# Fitting a nanobody to a patch of aliphatic and aromatic side chains

A largely nonpolar site posed the problem here: how to cover its aliphatic and aromatic side chains closely without crowding them or stranding a polar group away from water. The target was a bacterial transcription activator effector binding protein, possibly a single domain of it, and the binder was a nanobody. All structures and binding effects below were predicted by computation, not measured in a laboratory.

Target: MSSDHPVRLEIATQRGIAAVRAQLPIAAVPVHFAEYLDQVYAAARRGAVRVDGQNIFVYRGGSGPERTTDVEFGVGVAAPFAPIGPVQYAPLPVGEVAGTTHWGDYAELGRAHAAVIEWCRAQGRELTGVRWEVYGHWSDDPAQRRTDVYHLLRR

Starting nanobody: QVQLVETGGGLVQAGGSLRLSCAASGNIDSSYALGWFRQAPGKQRELVAAITSDGSTGYADSVKGRFTISRDNTKGSVYLQMNSLKPEDTAVYYCAASTWGRSGSESRYWGRGTQVTVSS

Here is the predicted structure of the unmutated complex.
Amino acid sequence: MSSDHPVRLEIATQRGIAAVRAQLPIAAVPVHFAEYLDQVYAAARRGAVRVDGQNIFVYRGGSGPERTTDVEFGVGVAAPFAPIGPVQYAPLPVGEVAGTTHWGDYAELGRAHAAVIEWCRAQGRELTGVRWEVYGHWSDDPAQRRTDVYHLLRR
Amino acid sequence: QVQLVETGGGLVQAGGSLRLSCAASGNIDSSYALGWFRQAPGKQRELVAAITSDGSTGYADSVKGRFTISRDNTKGSVYLQMNSLKPEDTAVYYCAASTWGRSGSESRYWGRGTQVTVSS
């Protein structure tokens, strides 16, 4: 287990996002996310949806960085809403999760995910393959960037 | 500030090969993901290939097995080897660099593009 990424069990409760869905290789997310996320913020600037400003990316399928996966590029919302073009309401997964907090460069988020996966293997807990990242406020100082990582567990 | 400059485009017959290069000037560090995109006339810009700082790669399905992306972190350069070229690969190819998660301001840089034309 990584000493930088203590793993915890939590119960994820109902949350929702305004998101654009895309299919892309996981390795492409860092170079491509802005195109999708900008659509959500454009809808918010028009007043079509009220967002809380917390970026949340949800991944389904594909486990390796070269694998195509389904991604919801989203921002938190308080309530469901009718689709606004490509911007759709999506509920976050609910149930038991294994999670950790990453402080630092987003390029190192893979270590946080790996720590959760390894912890679950060591504990005999099965992963569903559904996972998401909750981004804190941007900072020019990487040490002040917080990202919470969650993996939905099988029962 | 980051400037990206693509080279290596040109005219090639179907079945041929080209190697694109992209040199970065300025402060590209390991936090930047690098990639190649392309845009054909009248079409939306589409992802071709991406590479993370640790060397993990991802490709559009249309180019898998034919194209290879690589990077040199020491030089801040990214390359695209394009083999078995087809007429549908004809497009302007753009190098891109992006830093993940930066909000509200500049988070992505584009090169000016280099033309690739594949004749049948």
């Amino acid at each position: 287990m990584s000493s930088d990424h203590p793993v915890r069990l939590e119960i994820a409760t109902q949350r929702g996002i305004a998101a654009v869905r895309a299919q892309l290789p996981i390795a492409a997310v860092p170079v491509h996310f802005a195109e999708y996320l900008d659509q959500v913020y454009a809808a918010a600037r028009r007043g079509a949806v009220r967002v809380d400003g917390q970026n949340i990316f949800v991944y389904r399928g594909g486990s390796g960085p070269e694998r195509t996966t389904d991604v919801e590029f989203g921002v938190g919302v308080a309530a469901p809403f009718a689709p606004i073009g490509p911007v759709q309401y999506a509920p976050l997964p609910v149930g038991e999760v294994a999670g950790t907090t990453h402080w630092g460069d987003y390029a190192e988020l893979g270590r946080a995910h790996a720590a959760v996966i390894e912890w679950c293997r060591a504990q005999g807990r099965e992963l569903t393959g559904v996972r998401w990242e909750v981004y804190g406020h941007w900072s020019d100082d990487p040490a002040q960037r917080r990202t919470d990582v969650y993996h939905l567990l099988r029962r | 500030q980051v400037q990206l400059v693509e080279t290596g485009g040109g005219l090639v017959q179907a079945g041929g090969s080209l190697r694109l290069s992209c040199a970065a000037s300025g402060n590209i560090d390991s936090s930047y993901a690098l990639g190649w995109f392309r845009q054909a006339p009248g079409k939306q810009r589409e992802l071709v290939a991406a590479i993370t700082s640790d060397g993990s790669t991802g490709y559009a399905d249309s180019v898998k097995g034919r194209f290879t992306i690589s990077r040199d972190n020491t030089k801040g350069s990214v390359y695209l080897q394009m083999n078995s070229l087809k007429p549908e690969d004809t497009a302007v190819y753009y190098c891109a660099a992006s830093t993940w998660g930066r909000s509200g301001s500049e988070s992505r840089y584009w090169g000016r593009g280099t033309q690739v034309t594949v004749s049948s």

Numbering ran sequentially along each chain, without an antibody scheme. Initially, the binder's framework, CDR1 and CDR2 lay against the target's helical stretch from Ala27 to His32, while CDR3 reached its aromatic residues. Each mutant was built from and compared with the reference, the best design so far.

## 1. Positions 57 and 96

With tyrosine in place of Thr57 (CDR2) and phenylalanine in place of Ala96 (CDR3), the mutant was predicted to bind less strongly than the reference. Threonine had hydrogen-bonded to the target's Glu66, and alanine had grazed its Val31. The mutant could not be docked reliably, so neither ring could be singled out.

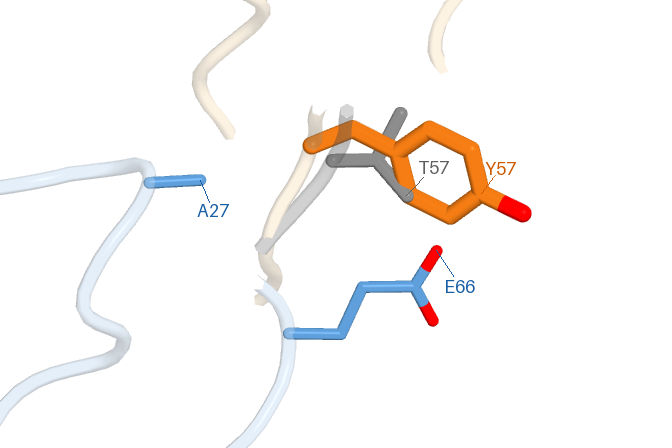
Tyrosine in place of Thr57, overlaid on the earlier pose near target Ala27 and Glu66, with the old side chain gray, the new one orange and target residues blue. Each close-up shows one of several predicted models, with close polar atoms joined by dashes; a bond that most other predictions lack is treated as absent in the text.

## 2. Positions 33 and 103

Proline in place of Ala33 (CDR1), with glycine in place of Ser103 (CDR3), appeared detrimental to predicted binding. Alanine had rested on the target's Pro30 and Val31, and serine had brushed its Trp138. Both mutations could have altered backbone conformation, but the mutant's placement was too uncertain to tell.

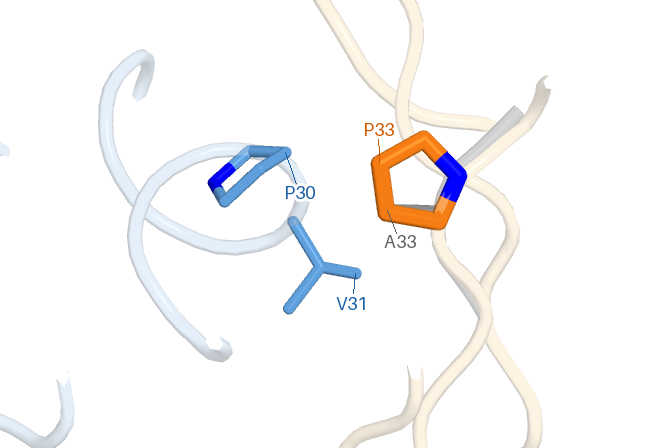
Proline in place of Ala33, overlaid on the earlier pose beside target Pro30 and Val31.

## 3. Position 103

With leucine in place of Ser103 alone, modelled binding deteriorated. No dependable pose emerged. Although serine had made little contact with the target, its small size or its hydroxyl may have helped shape CDR3.

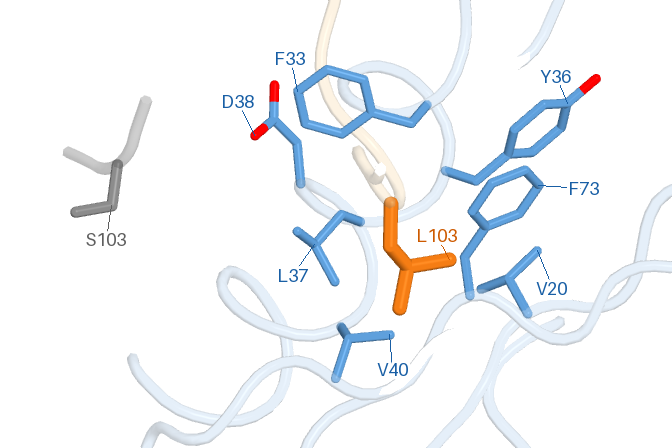
Leucine in place of Ser103, overlaid on the earlier pose near target Phe33, Leu37 and Asp38.

## 4. Positions 59 and 103

The mutant with lysine in place of Tyr59 (CDR2) and valine in place of Ser103 was expected to bind less strongly. The original residues had only skimmed the target's Pro25 and Trp138, respectively. The pose was again uncertain, leaving the cause unresolved.

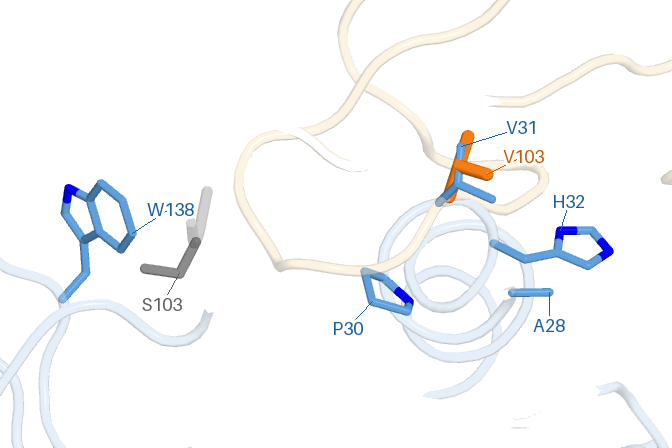
Valine in place of Ser103, overlaid on the earlier pose with target Pro30, Val31 and Trp138.

## 5. Position 100

Phenylalanine in place of Trp100 (CDR3) appeared beneficial to predicted binding. Tryptophan had packed against the target's Val29, Pro30, Phe33, Phe57 and Tyr106. Phenylalanine kept them all and added its Tyr135, suggesting that a smaller, wholly nonpolar ring fitted this pocket better. This mutant became the reference.

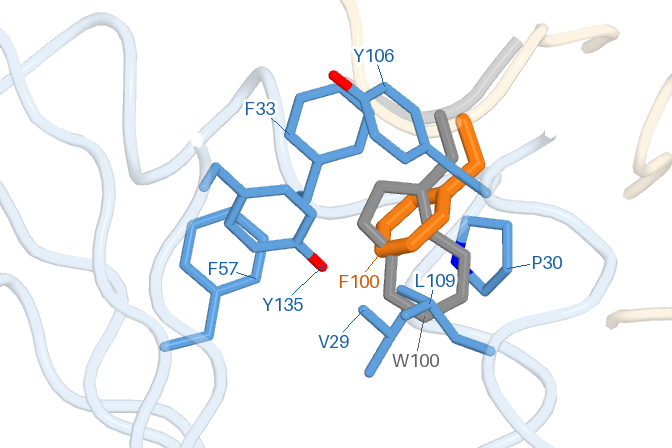
Phenylalanine in place of Trp100 among target Val29, Pro30, Phe33, Phe57, Tyr106 and Tyr135.

## 6. Position 101

With glutamine in place of Gly101 (CDR3), computed binding deteriorated. Glycine had lain lightly against the target's Phe33, Tyr106 and Trp138. Glutamine merely grazed Trp138, and the binder's Arg102 lost its packing on that ring. In this loop, the added side chain apparently found no useful partner.

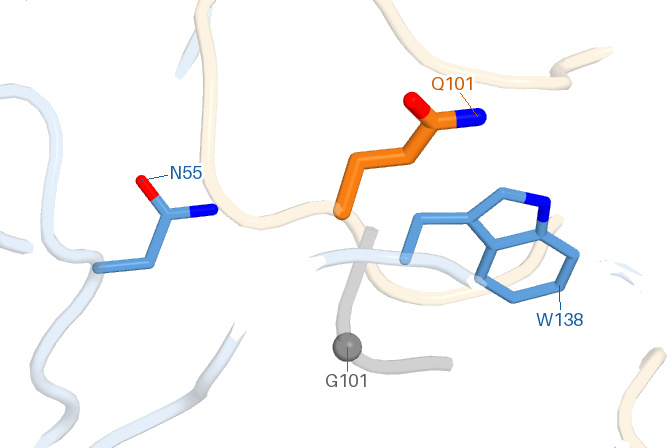
Glutamine in place of Gly101 near target Asn55 and Trp138, with the old binder overlaid on the new pose.

## 7. Position 103

The mutant with aspartate in place of Ser103 was predicted to bind far less strongly. In the current reference, serine sat close to the target's Asp38, so repulsion between carboxylates may have added to the cost of losing serine. Without a trustworthy pose, this remained conjecture.

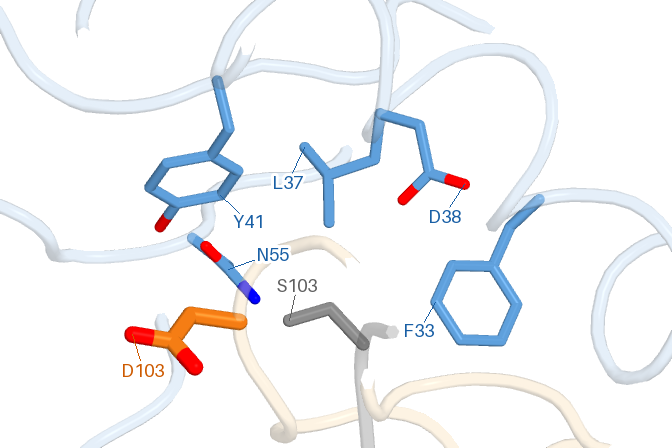
Aspartate in place of Ser103 with target Phe33, Leu37, Asp38 and Tyr41.

## 8. Position 102

Glutamine in place of Arg102 (CDR3) appeared detrimental to modelled binding. Both residues packed on the target's Trp138. The binder even gained packing from Thr99 to that ring and a hydrogen bond from Ser30 to the target's Asp105. These contacts did not explain the decline, though arginine's positive charge may have suited the aromatic face.

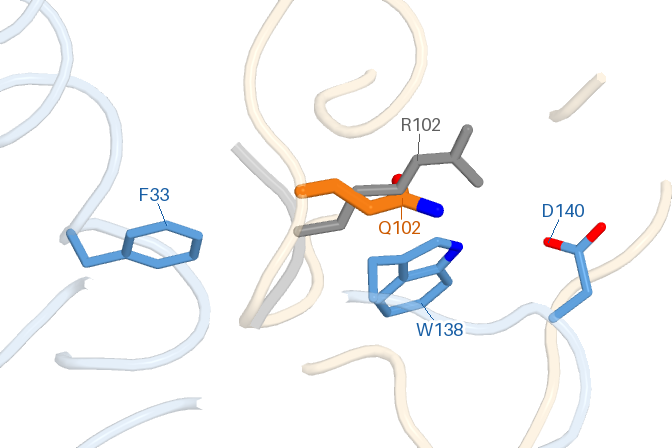
Glutamine in place of Arg102 near target Phe33, Trp138 and Asp140.

## 9. Positions 57 and 101

With asparagine in place of both Thr57 and Gly101, predicted binding deteriorated. Position 57 stayed marginal, near the target's Ala27, Pro65 and Glu66. Asn101 packed on the target's Trp138, while the binder's Arg102 gained a backbone hydrogen bond to target Asn55 and packing on target Tyr135. The added contacts left the loss unexplained.

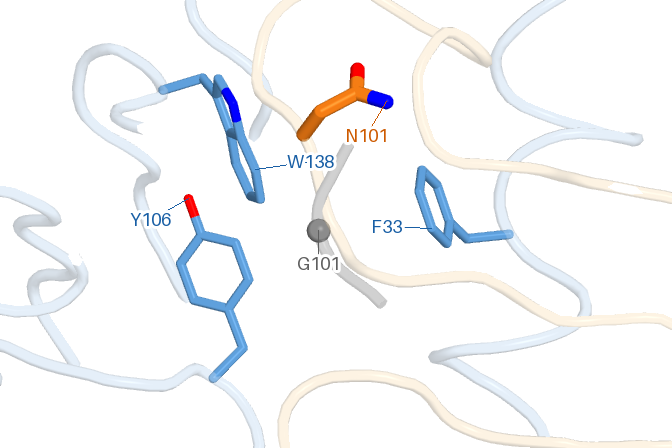
Asparagine in place of Gly101 beside target Phe33, Tyr106 and Trp138.

## 10. Position 101

The mutant with serine in place of Gly101 was expected to bind about as strongly as the reference. Serine packed on the target's Trp138, which glycine had only brushed. A small side chain thus seemed tolerable, but it was not carried forward.

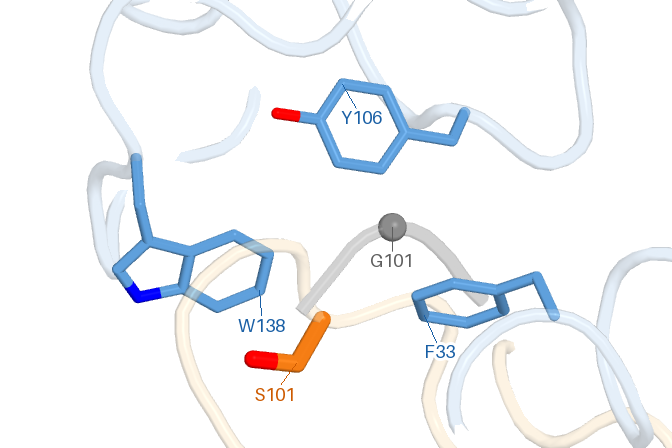
Serine in place of Gly101 beside target Phe33, Tyr106 and Trp138.

## 11. Positions 101 and 104

Glutamine in place of Gly101, with alanine in place of Gly104 (CDR3), appeared inconsequential for computed binding. Glutamine now packed on the target's Trp138, while alanine, like glycine, only skirted its Asp38. Glutamine alone had fared worse, hinting that its effect depended on the surrounding loop. Neither mutation was kept.

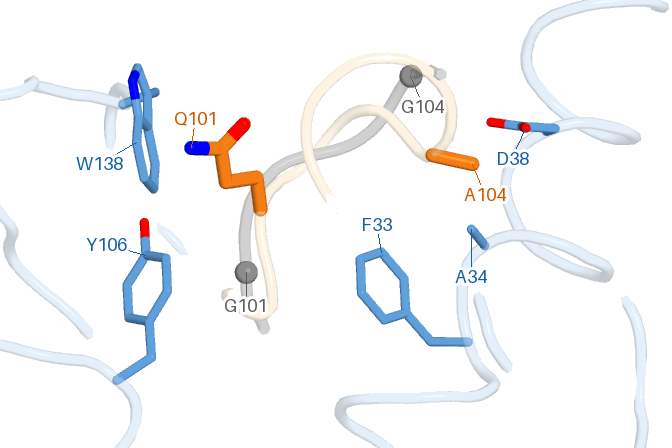
Glutamine in place of Gly101 and alanine in place of Gly104, near target Phe33, Asp38 and Trp138.

## 12. Positions 34 and 101

With methionine in place of Leu34 (CDR1) and glutamine in place of Gly101, predicted binding persisted essentially unchanged. Methionine, like leucine, scarcely reached the target's Val31. Glutamine packed on target Trp138, perhaps offsetting the loss of the binder's Arg102 from that ring and of its Phe100 from target Tyr135. The reference stood.

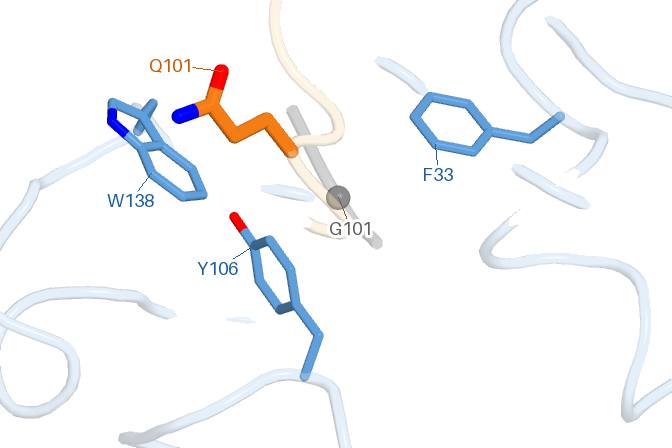
Glutamine in place of Gly101 near target Phe33, Tyr106 and Trp138.

## 13. Position 96

The mutant with glycine in place of Ala96 was modelled as binding less strongly. The slight contact with the target's Val31 vanished, the nanobody shifted, and its Ser98 lost a hydrogen bond to the backbone of target Pro30. Alanine's methyl group may have steadied the base of CDR3.

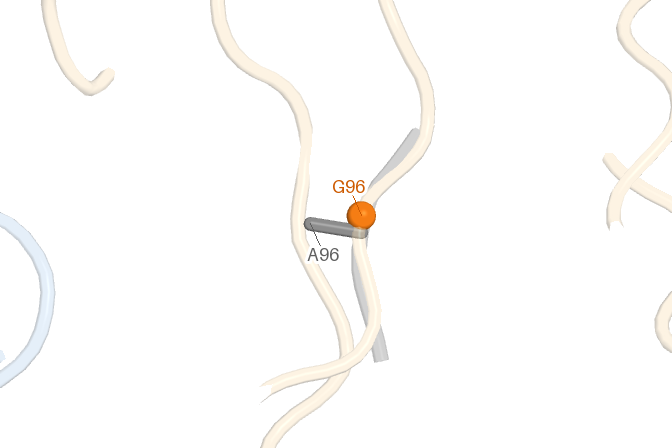
Glycine in place of Ala96, with the old binder overlaid on the new pose and no target residue near enough to draw.

## 14. Positions 34 and 100

Methionine in place of Leu34, with histidine in place of Phe100, appeared detrimental to predicted binding. Position 34 remained peripheral. Histidine kept most of phenylalanine's packing and hydrogen-bonded to the target's Tyr135, but lost its Val29. Burying a polar ring plausibly cost more than the bond repaid, although histidine was never tested alone.

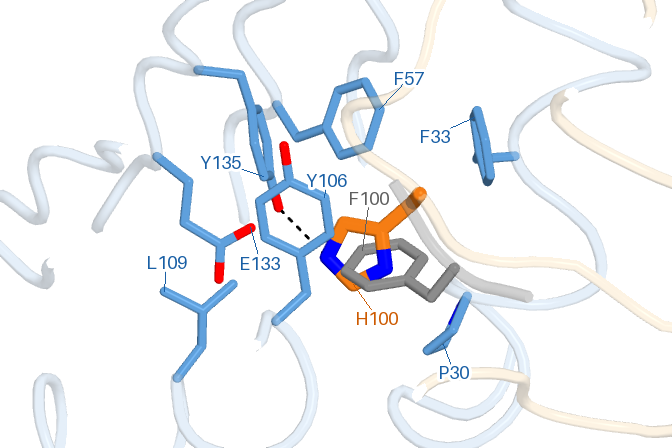
Histidine in place of Phe100 among target Pro30, Phe33, Phe57, Tyr106 and Tyr135.

## 15. Position 58

With tryptophan in place of Gly58 (CDR2), computed binding deteriorated. Glycine had lain near the target's Pro25, Ala27, Pro65 and Glu66, whereas tryptophan grazed its Ala28 and His32 in a shifted pose, probably for lack of room. The binder's Phe37 lost target His32, and its Leu47 and Ala50 lost target Ala28.

Elsewhere, binder Asp29 gained a salt bridge to target Arg145 but approached the like-charged target Asp105, to which binder Ser30 hydrogen-bonded. These polar contacts apparently could not replace the lost packing.

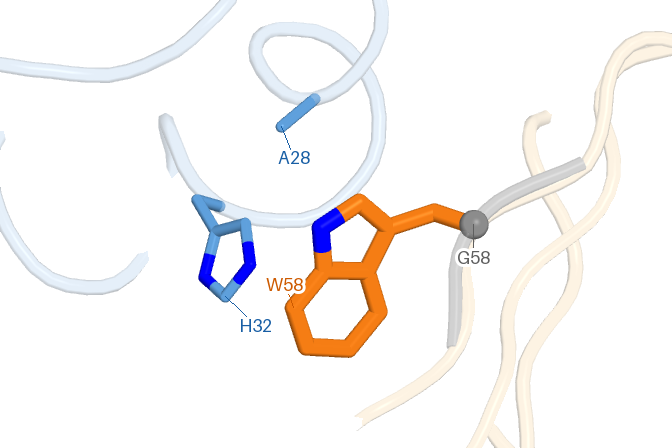
Tryptophan in place of Gly58 near target Ala28 and His32, with the old binder overlaid on the new pose.

## 16. Positions 99 and 101

The mutant with isoleucine in place of Thr99 (CDR3) and glutamine in place of Gly101 was predicted to bind far more strongly. Threonine had only brushed the target's Phe33, whereas isoleucine packed on its Trp138. Glutamine now hydrogen-bonded to the target's Asn55 and packed against its Phe57, Tyr106 and Tyr135.

Isoleucine may have covered the tryptophan and steered glutamine toward a partner for its amide. Glutamine alone had been unfavorable and isoleucine was never tested alone, so the credit went to the pair. Both were kept.

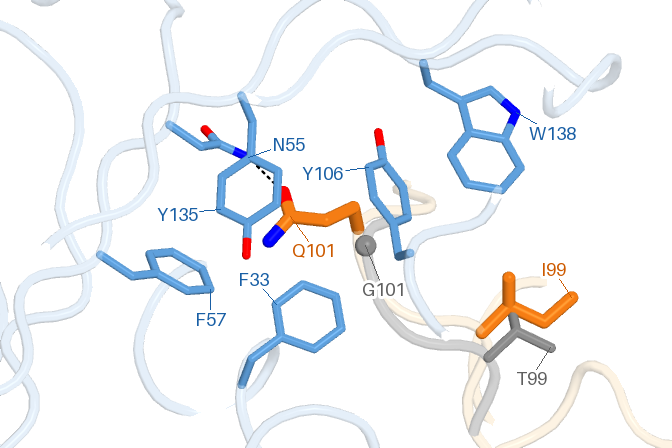
Isoleucine in place of Thr99 and glutamine in place of Gly101, among target Asn55, Phe57, Tyr106, Tyr135 and Trp138.

## What the predictions favored

The best design carried Ile99, Phe100 and Gln101. It was predicted to bind far more strongly than the starting nanobody, with a confidently modelled interface.

Final nanobody: QVQLVETGGGLVQAGGSLRLSCAASGNIDSSYALGWFRQAPGKQRELVAAITSDGSTGYADSVKGRFTISRDNTKGSVYLQMNSLKPEDTAVYYCAASIFQRSGSESRYWGRGTQVTVSS

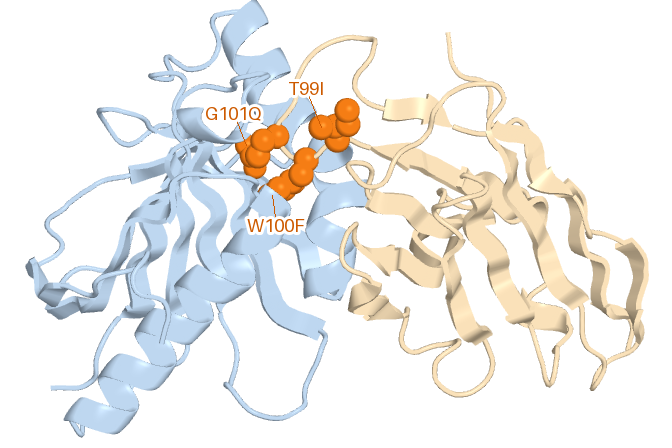
The final complex, with the target pale blue, the binder pale orange and side chains differing from the start as orange spheres.

The predictions favored a CDR3 fitted closely to the target's aromatic cluster: a compact nonpolar ring at binder position 100, isoleucine at 99 and arginine at 102 against target Trp138, and, alongside that isoleucine, glutamine at 101 reaching target Asn55. The binder's Ala33, Phe37, Leu47, Ala50 and Thr52 supplied largely nonpolar packing from target Pro25 to His32, while its Ser98 hydrogen-bonded to the target's backbone.

They disfavored bulk at binder position 58, glycine at 96, glutamine at 102 and, less certainly, a polar ring at 100. Every mutant that replaced Ser103 fared worse, especially the one with aspartate. Added hydrogen bonds were not enough by themselves, and the one retained came with closer coverage of the target's aromatic rings.